The target is an HTH hxlR-type domain-containing protein from Alphaproteobacteria.

Target sequence: MTTPAYQDCPVEDALRILTGKWRLLVLFRLCKGPQRFNALQRSLSPVTQKVLTITLRKLEADGLIWRKSANTIPPEVTYGLTEHGAALEPVLDALGRWRMGEADRSRKHTRKVQR

Starting minibinder sequence: SEEEEFKRRKEKLLKKYAKLAKENAKKKDEESRILALIAALSYLLVFFADSMEALKEAEEAFNESVERLDKAFEKAQ

A model of the two together, with the target as the first chain:
């Protein structure tokens, strides 16, 4: 057996905080400014309301985002990066730029230049 | 050669960011845990980098994130 398959990997330890694609994607959306719950859900389709709610609660518990309820009917909930969460913006922005560059290269190579 | 320089620099940055992530992930304070996240994300940027320009952008993003983190904890906390 090749156990232990686990090694004390510092990257794996830190990425456990970001486990689940929805945590990273929510942070990406909030880099552009505060977002209402419904706007987040629409932009992250097909995330369910249940999964998004759990994701947001974990990010809030980690100190990365804040939550604000408006006094409206029905109440509107808005989320944004805390000052501490905003420290992630430069690396998140760079990861987003890399992804957009990759998409451009892929369209030029694999889709018969349909773009 | 340029290819050897790219590979050498990429490996150097991967080692740096992996070390920073490991060291700070063990600490319990919020600032260290966020630094571990910054290092882990920077590791991914470097891991997927395919050019010297991408490595430079990853390093610049890391430095800016660390600077913002330092200010966030120095000023308010």
């Amino acid at each position: 057996m090749t156990t232990p398959a686990y090694q004390d990997c510092p990257v794996e330890d830190a990425l456990r905080i970001l486990t689940g694609k929805w945590r990273l994607l929510v942070l990406f959306r909030l880099c552009k400014g505060p977002q209402r719950f419904n706007a987040l859900q629409r932009s992250l389709s097909p995330v369910t309301q249940k999964v998004l709610t759990i994701t947001l609660r974990k990010l809030e518990a980690d100190g990365l985002i804040w939550r604000k309820s408006a006094n409206t009917i029905p109440p509107e909930v808005t989320y944004g990066l805390t000052e501490h969460g905003a420290a992630l913006e430069p690396v998140l922005d760079a990861l987003g730029r890399w992804r957009m560059g990759e998409a451009d290269r892929s369209r030029k190579h694999t889709r018969k230049v349909q773009r | 050669s340029e290819e050897e320089e790219f590979k050498r620099r990429k490996e150097k940055l991967l080692k740096k960011y992996a070390k920073l992530a490991k060291e700070n992930a063990k600490k319990k304070d919020e600032e260290s845990r966020i630094l571990a996240l910054i290092a882990a994300l920077s590791y991914l940027l470097v891991f997927f980098a395919d050019s010297m320009e991408a490595l430079k952008e990853a390093e610049e993003a890391f430095n800016e994130s660390v600077e913002r983190l330092d200010k966030a904890f120095e000023k308010a906390q």

All structures and binding outcomes here are computed predictions, and none is an experimental measurement.

## Design 1: positions 33, 68, 73 and 76

The binder receives lysine in place of Arg33 on its second helix and, on its third, lysine in place of Arg68, histidine in place of Phe73 and serine in place of Ala76. This design scores above the starting one and becomes the running best.

Lys68 preserves the arginine's salt bridge to target Glu89 and its contacts with Ala87 and Pro90. Lys33 newly grazes target Asp62. Around target His84, His73 makes lighter contact than the phenylalanine did, Ser76 comes just within reach, binder Ala72 gains a contact and binder Glu30 loses a hydrogen bond. No single swap can take the credit, and all four carry forward.

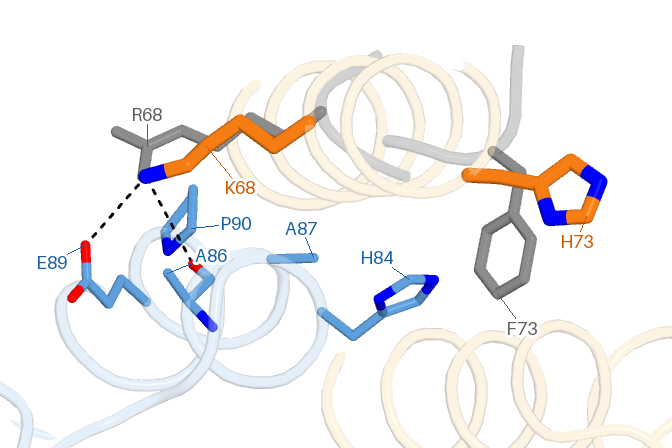
Lysine in place of Arg68 and histidine in place of Phe73 near target His84, Glu89 and Pro90, with old side chains gray, new ones orange and target residues blue. In every panel, a dashed line is a polar contact in that particular model; the description keeps to bonds found in a majority of the models.

## Design 2: positions 30, 41, 42 and 43

The second helix takes threonine in place of Glu30, tyrosine in place of Leu41, phenylalanine in place of Ser42 and phenylalanine in place of Tyr43. Predicted affinity is far lower than for the running best.

The binder can no longer be placed reliably. Previously, Leu41 lay against target Val91 and Leu92, Ser42 brushed Val91, and Tyr43 met Cys9 and Val11. Two new rings beside Val91 may crowd that hydrophobic surface, though the swaps cannot be judged separately.

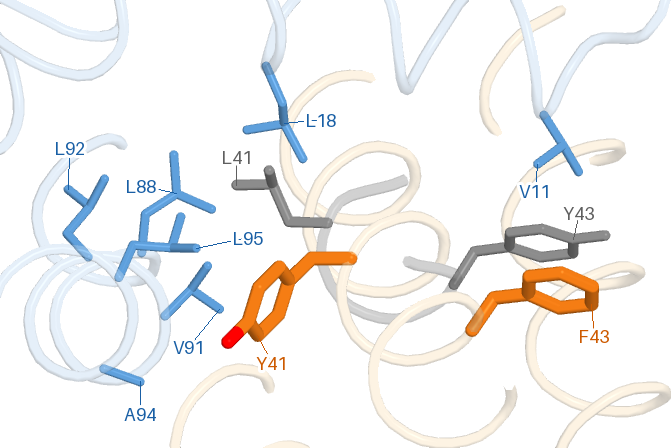
Tyrosine in place of Leu41 and phenylalanine in place of Tyr43, with target Val11, Val91 and Leu92.

## Design 3: position 65

With glutamate in place of Ser65 on the third helix, the design scores far below the running best.

The serine sits against target Pro90 and hydrogen-bonds to the backbone at Ala87 and Val91. Glutamate leaves the binding arrangement uncertain, probably because a long, charged side chain cannot fit so close to the target helix.

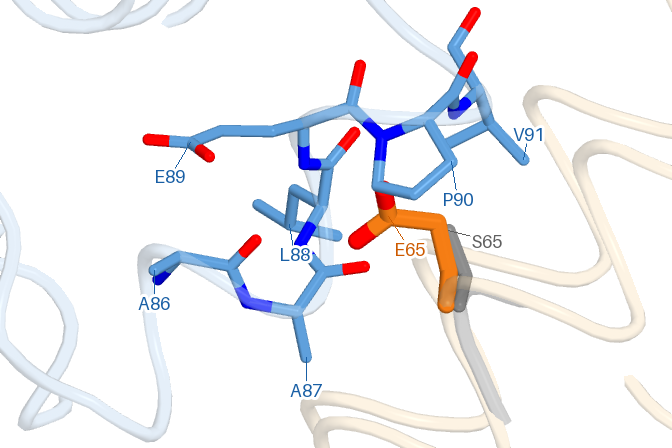
Glutamate in place of Ser65, laid onto the earlier design's pose beside target Ala87, Pro90 and Val91.

## Design 4: positions 22, 36, 37 and 38

This design has isoleucine in place of Lys22 on the first helix and, on the second, serine in place of Ala36, glutamine in place of Leu37 and glutamine in place of Ile38. Predicted affinity is about unchanged, and the running best stays.

Leu37 contacted target Ile17, Leu18, Leu64 and Leu88. Gln37 retains only Leu18 but adds a hydrogen bond to target Arg23. Gln38 bonds to the backbone of target Ala87, while binder Ser65 loses its backbone bonds. Ile22 and Ser36 make only glancing contacts. The new polar interactions may offset what is lost.

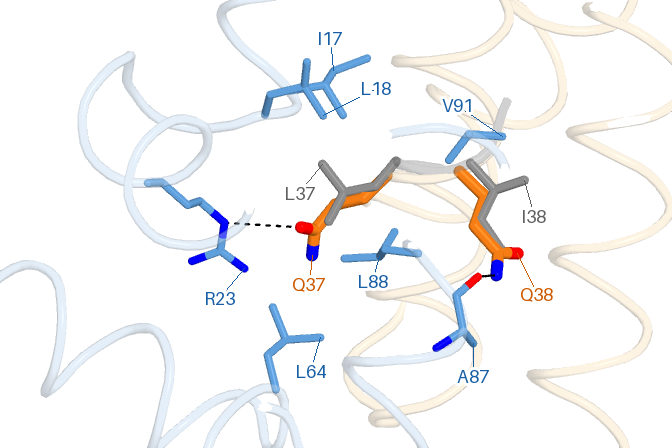
Glutamine in place of both Leu37 and Ile38, with target Leu18, Arg23 and Ala87.

## Design 5: position 50

Alanine goes in place of Asp50, in the loop after the binder's second helix. Predicted affinity is far higher, making this the running best.

The contacts do not explain the gain. The aspartate only skimmed target Arg105, the alanine has no consistent partner, and binder Leu37 loses its contact with target Leu64. An effect on the loop's own conformation is possible.

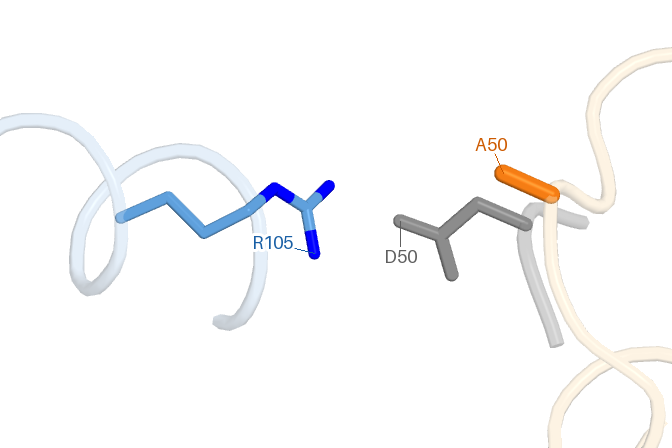
Alanine in place of Asp50, with target Arg105.

## Design 6: position 9

Lysine in place of Arg9, on the first helix, scores level with the running best and is not kept. Neither side chain makes lasting contact with the target, and the positive charge is conserved.

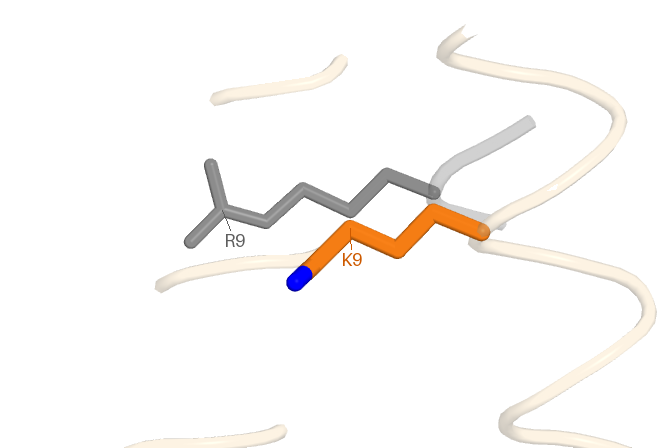
Lysine in place of Arg9, with no target residue close enough to draw.

## Design 7: position 68

Putting glutamate in place of Lys68 gives a score far below the running best.

The lysine lies along target Ala86, Ala87 and Pro90 and forms a salt bridge with Glu89. Glutamate retains only the Ala87 contact. Since arginine also makes this bridge, the likely requirement is a long, positive side chain, whereas an acidic one would be repelled by target Glu89.

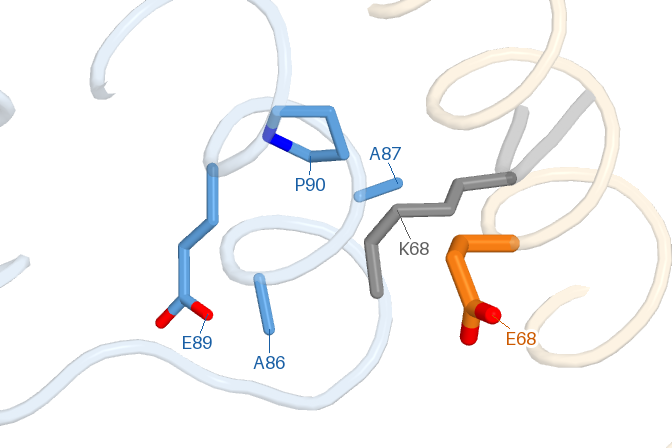
Glutamate in place of Lys68, with target Ala86, Ala87, Glu89 and Pro90.

## Design 8: position 65

Here the binder carries phenylalanine in place of Ser65. Its predicted affinity is much lower than that of the running best.

No dependable complex emerges. The ring cannot reproduce the serine's hydrogen bonds to the target backbone and needs much more room beside target Pro90. Glutamate and phenylalanine differ greatly in polarity yet fare alike, which points to size as a shared problem.

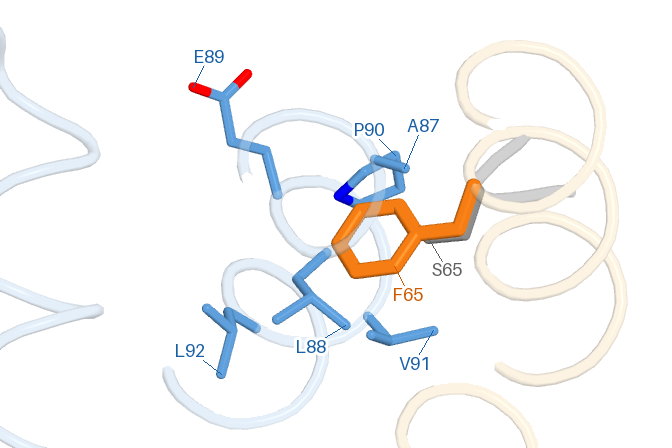
Phenylalanine in place of Ser65, laid onto the earlier design's pose near target Ala87, Pro90 and Val91.

## Design 9: position 34

Valine in place of Ile34, on the second helix, leaves predicted affinity much the same, so isoleucine stays.

Both branched side chains rest against target His84, with valine exchanging the contact to target Leu64 for one to Leu88. One hydrophobic neighbour seems to serve as well as the other.

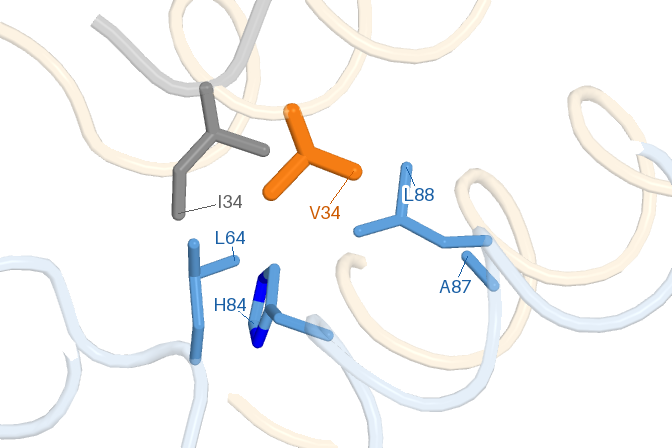
Valine in place of Ile34, with target Leu64, His84 and Leu88.

## Design 10: position 75

With valine in place of Lys75, near the end of the third helix, the design scores on a par with the running best and is set aside.

The salt bridge to target Glu83 disappears, and valine finds no regular partner. Unlike the bridge at binder position 68, this one appears dispensable, perhaps because water competes readily for charges at the interface's edge.

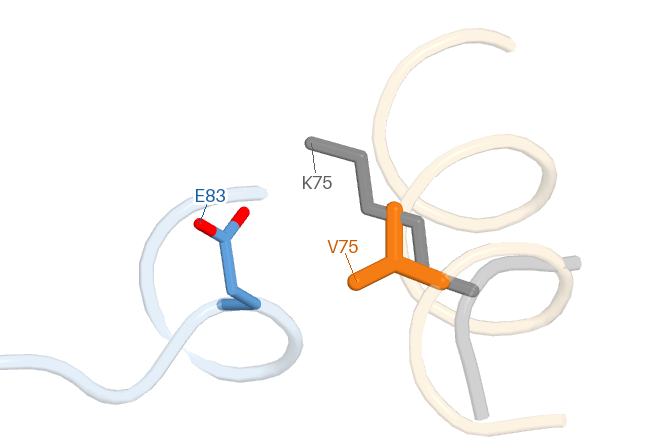
Valine in place of Lys75, with target Glu83.

## Design 11: positions 18, 30, 41 and 65

The swaps are aspartate in place of Ala18, aspartate in place of Glu30, phenylalanine in place of Leu41 and threonine in place of Ser65. Together they score far below the running best.

Leu41 contacted target Leu18, Val91 and Leu92, while Phe41 keeps Val91 and reaches Ala14, Ile17 and Leu95. Asp18 loses the alanine's contact with target Pro10, and Asp30 loses the glutamate's with Gly63. Thr65 keeps the hydrogen bond to the target backbone at Val91 but not at Ala87. Other contacts shift too, suggesting that the binder sits differently, though no one swap can be blamed.

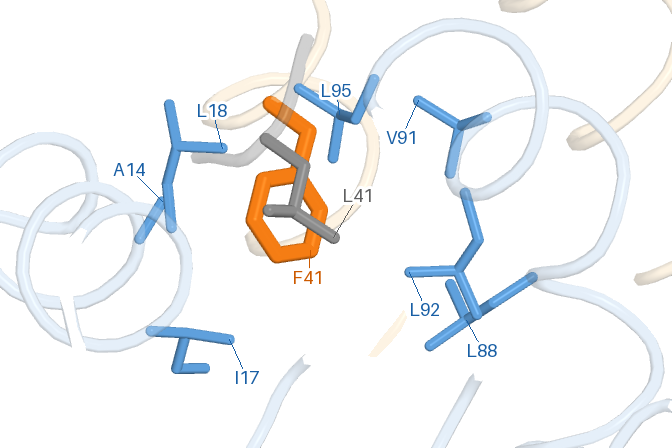
Phenylalanine in place of Leu41, with target Ala14, Ile17, Leu18, Val91 and Leu95.

## Design 12: position 30

Leucine in place of Glu30 gives a higher predicted affinity, and this design takes over as the running best.

The glutamate lay against target Gly63, whereas leucine settles against His84. A nonpolar side chain may suit the histidine ring, and it also removes a negative charge near target Asp62. Elsewhere, binder Ala25 gains contacts with target Asp13 and Ala14, and binder Ala40 shifts from target Ala14 to Val11.

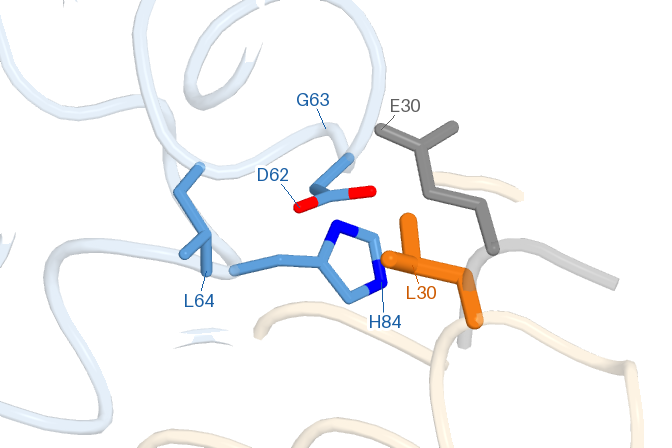
Leucine in place of Glu30, with target Asp62, Gly63 and His84.

## Design 13: positions 30, 40, 51 and 68

This design combines phenylalanine in place of Leu30, methionine in place of Ala40, alanine in place of Ser51 and aspartate in place of Lys68. Predicted affinity is far lower than for the running best.

The new contacts cannot be read because the binder's placement is unreliable. Aspartate repeats the charge reversal opposite target Glu89, making it a plausible cause. Methionine may also overfill the space where Ala40 met target Val11 and Leu15. The parts played by Phe30 and the loop's Ala51 are unknown.

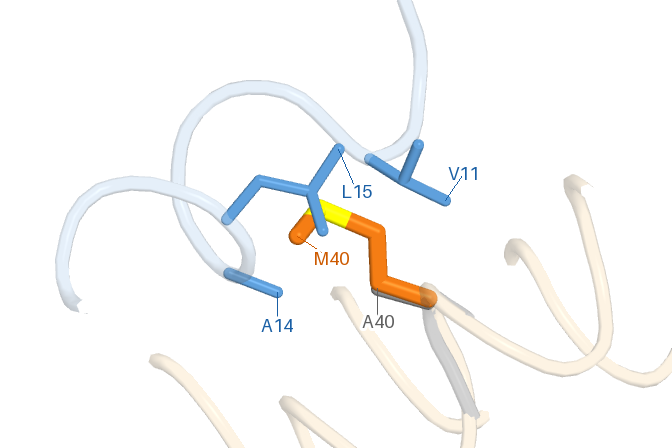
Methionine in place of Ala40, laid onto the earlier design's pose beside target Val11, Ala14 and Leu15.

## Design 14: position 48

At the end of the second helix, lysine in place of Phe48 scores about even with the running best, which stands.

Both residues lie against target Trp98. Lysine's long hydrocarbon stem can cover part of a tryptophan ring, which may explain why it can stand in for phenylalanine.

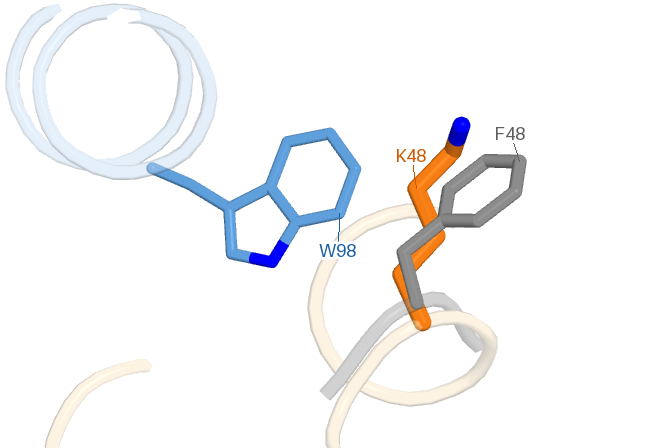
Lysine in place of Phe48, with target Trp98.

## Design 15: position 48

Methionine in place of Phe48 makes no appreciable difference to predicted affinity, and phenylalanine is retained.

The contact with target Trp98 again survives. Taken with lysine, this suggests that a long side chain suffices here and need not be aromatic.

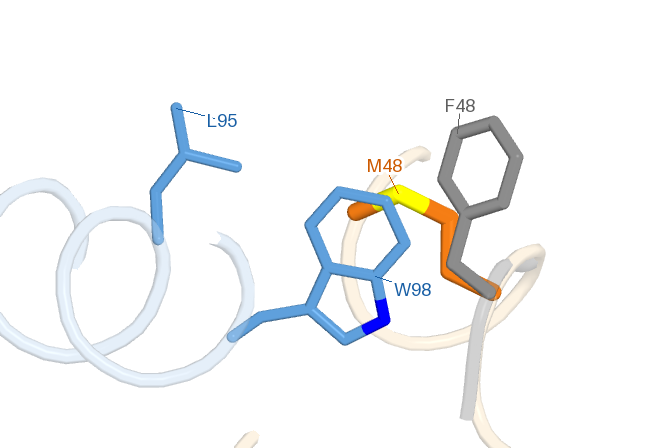
Methionine in place of Phe48, with target Leu95 and Trp98.

## Design 16: position 69

The third helix takes glutamate in place of Leu69, and the design scores far below the running best.

Leucine covered target Ala87. Glutamate instead hydrogen-bonds to target His84, while binder Glu31 loses its own bond and contact with that histidine. The swap thus seems to trade one hydrogen bond for another while giving up hydrophobic contact. A new bond from binder Lys68 to the backbone of target Ala86 does not make up the loss.

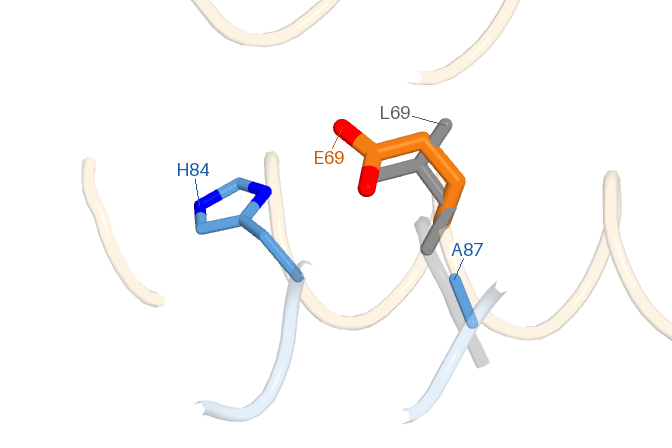
Glutamate in place of Leu69, with target His84 and Ala87.

## Design 17: position 64

Predicted affinity holds steady with lysine in place of Glu64 on the third helix, and the swap is not adopted.

Either side chain leans on target Pro90. Tolerance of opposite charges suggests that the contact comes from the hydrocarbon stem, with the charged tip left in water.

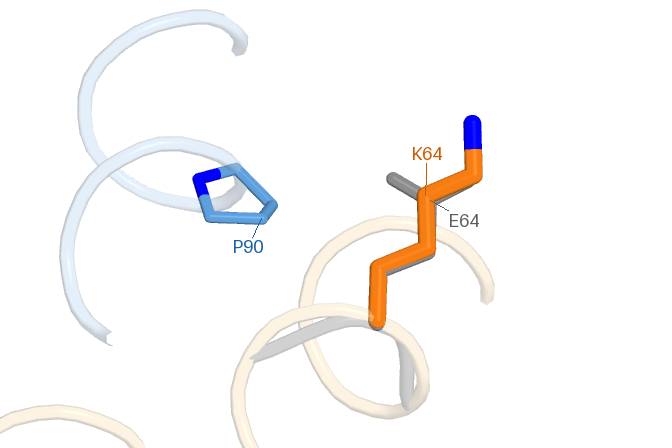
Lysine in place of Glu64, with target Pro90.

## Design 18: positions 25, 38, 41 and 64

The binder has arginine in place of Ala25, glutamine in place of Ile38, asparagine in place of Leu41 and phenylalanine in place of Glu64. It scores far below the running best.

The prediction settles on no trustworthy arrangement. Asparagine puts a polar group where Leu41 met target Val91, and arginine adds bulk where Ala25 met target Asp13 and Ala14. Either could be responsible, and Phe64, at the position facing target Pro90, is untested alone. Gln38 was tolerated in design 4, though among different swaps.

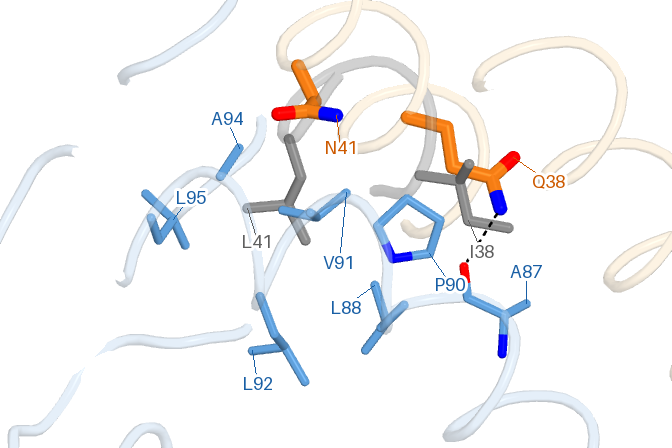
Asparagine in place of Leu41 and glutamine in place of Ile38, with target Ala87, Leu88 and Val91.

## The resulting binder

The best overall is design 12, which differs from the start by Leu30, Lys33, Ala50, Lys68, His73 and Ser76. Its predicted affinity is far higher than the starting design's, and its interface is modelled with confidence.

Final sequence: SEEEEFKRRKEKLLKKYAKLAKENAKKKDLESKILALIAALSYLLVFFAASMEALKEAEEAFNESVEKLDKAHEKSQ

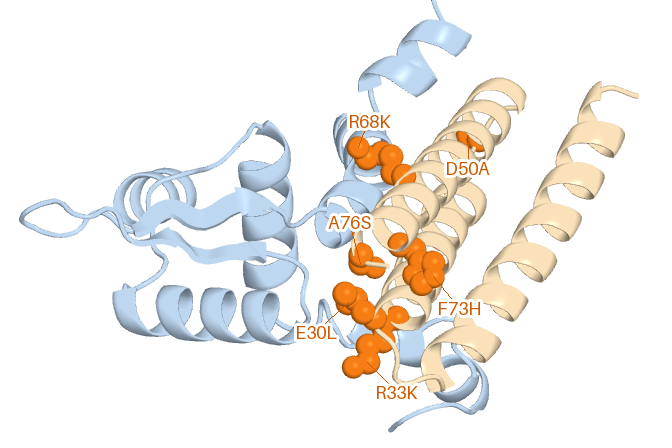
The whole final complex, with the target pale blue, the binder pale orange and side chains that differ from the start as orange spheres.

## What this target wants

The predictions favor a largely hydrophobic second helix, with binder Leu37, Ala40, Leu41, Tyr43 and Leu45 covering the target surface formed by Pro10, Val11, Leu15, Leu18, Leu88, Val91, Ala94 and Leu95. Leucine is the safest choice at position 41, although its replacements were tried only alongside other swaps. Leucine at 30, against target His84, is preferred to glutamate. Alanine at 50 is strongly preferred to aspartate, for reasons the contacts leave open.

On the third helix, they favor a small serine at 65 against the target backbone, a long positive side chain at 68 opposite target Glu89, and leucine at 69 over target Ala87. They argue against bulk at 65 and against acidic residues at 68 or 69. There is more freedom at binder positions 34, 48, 64 and 75, where the single swaps tried leave predicted affinity about the same.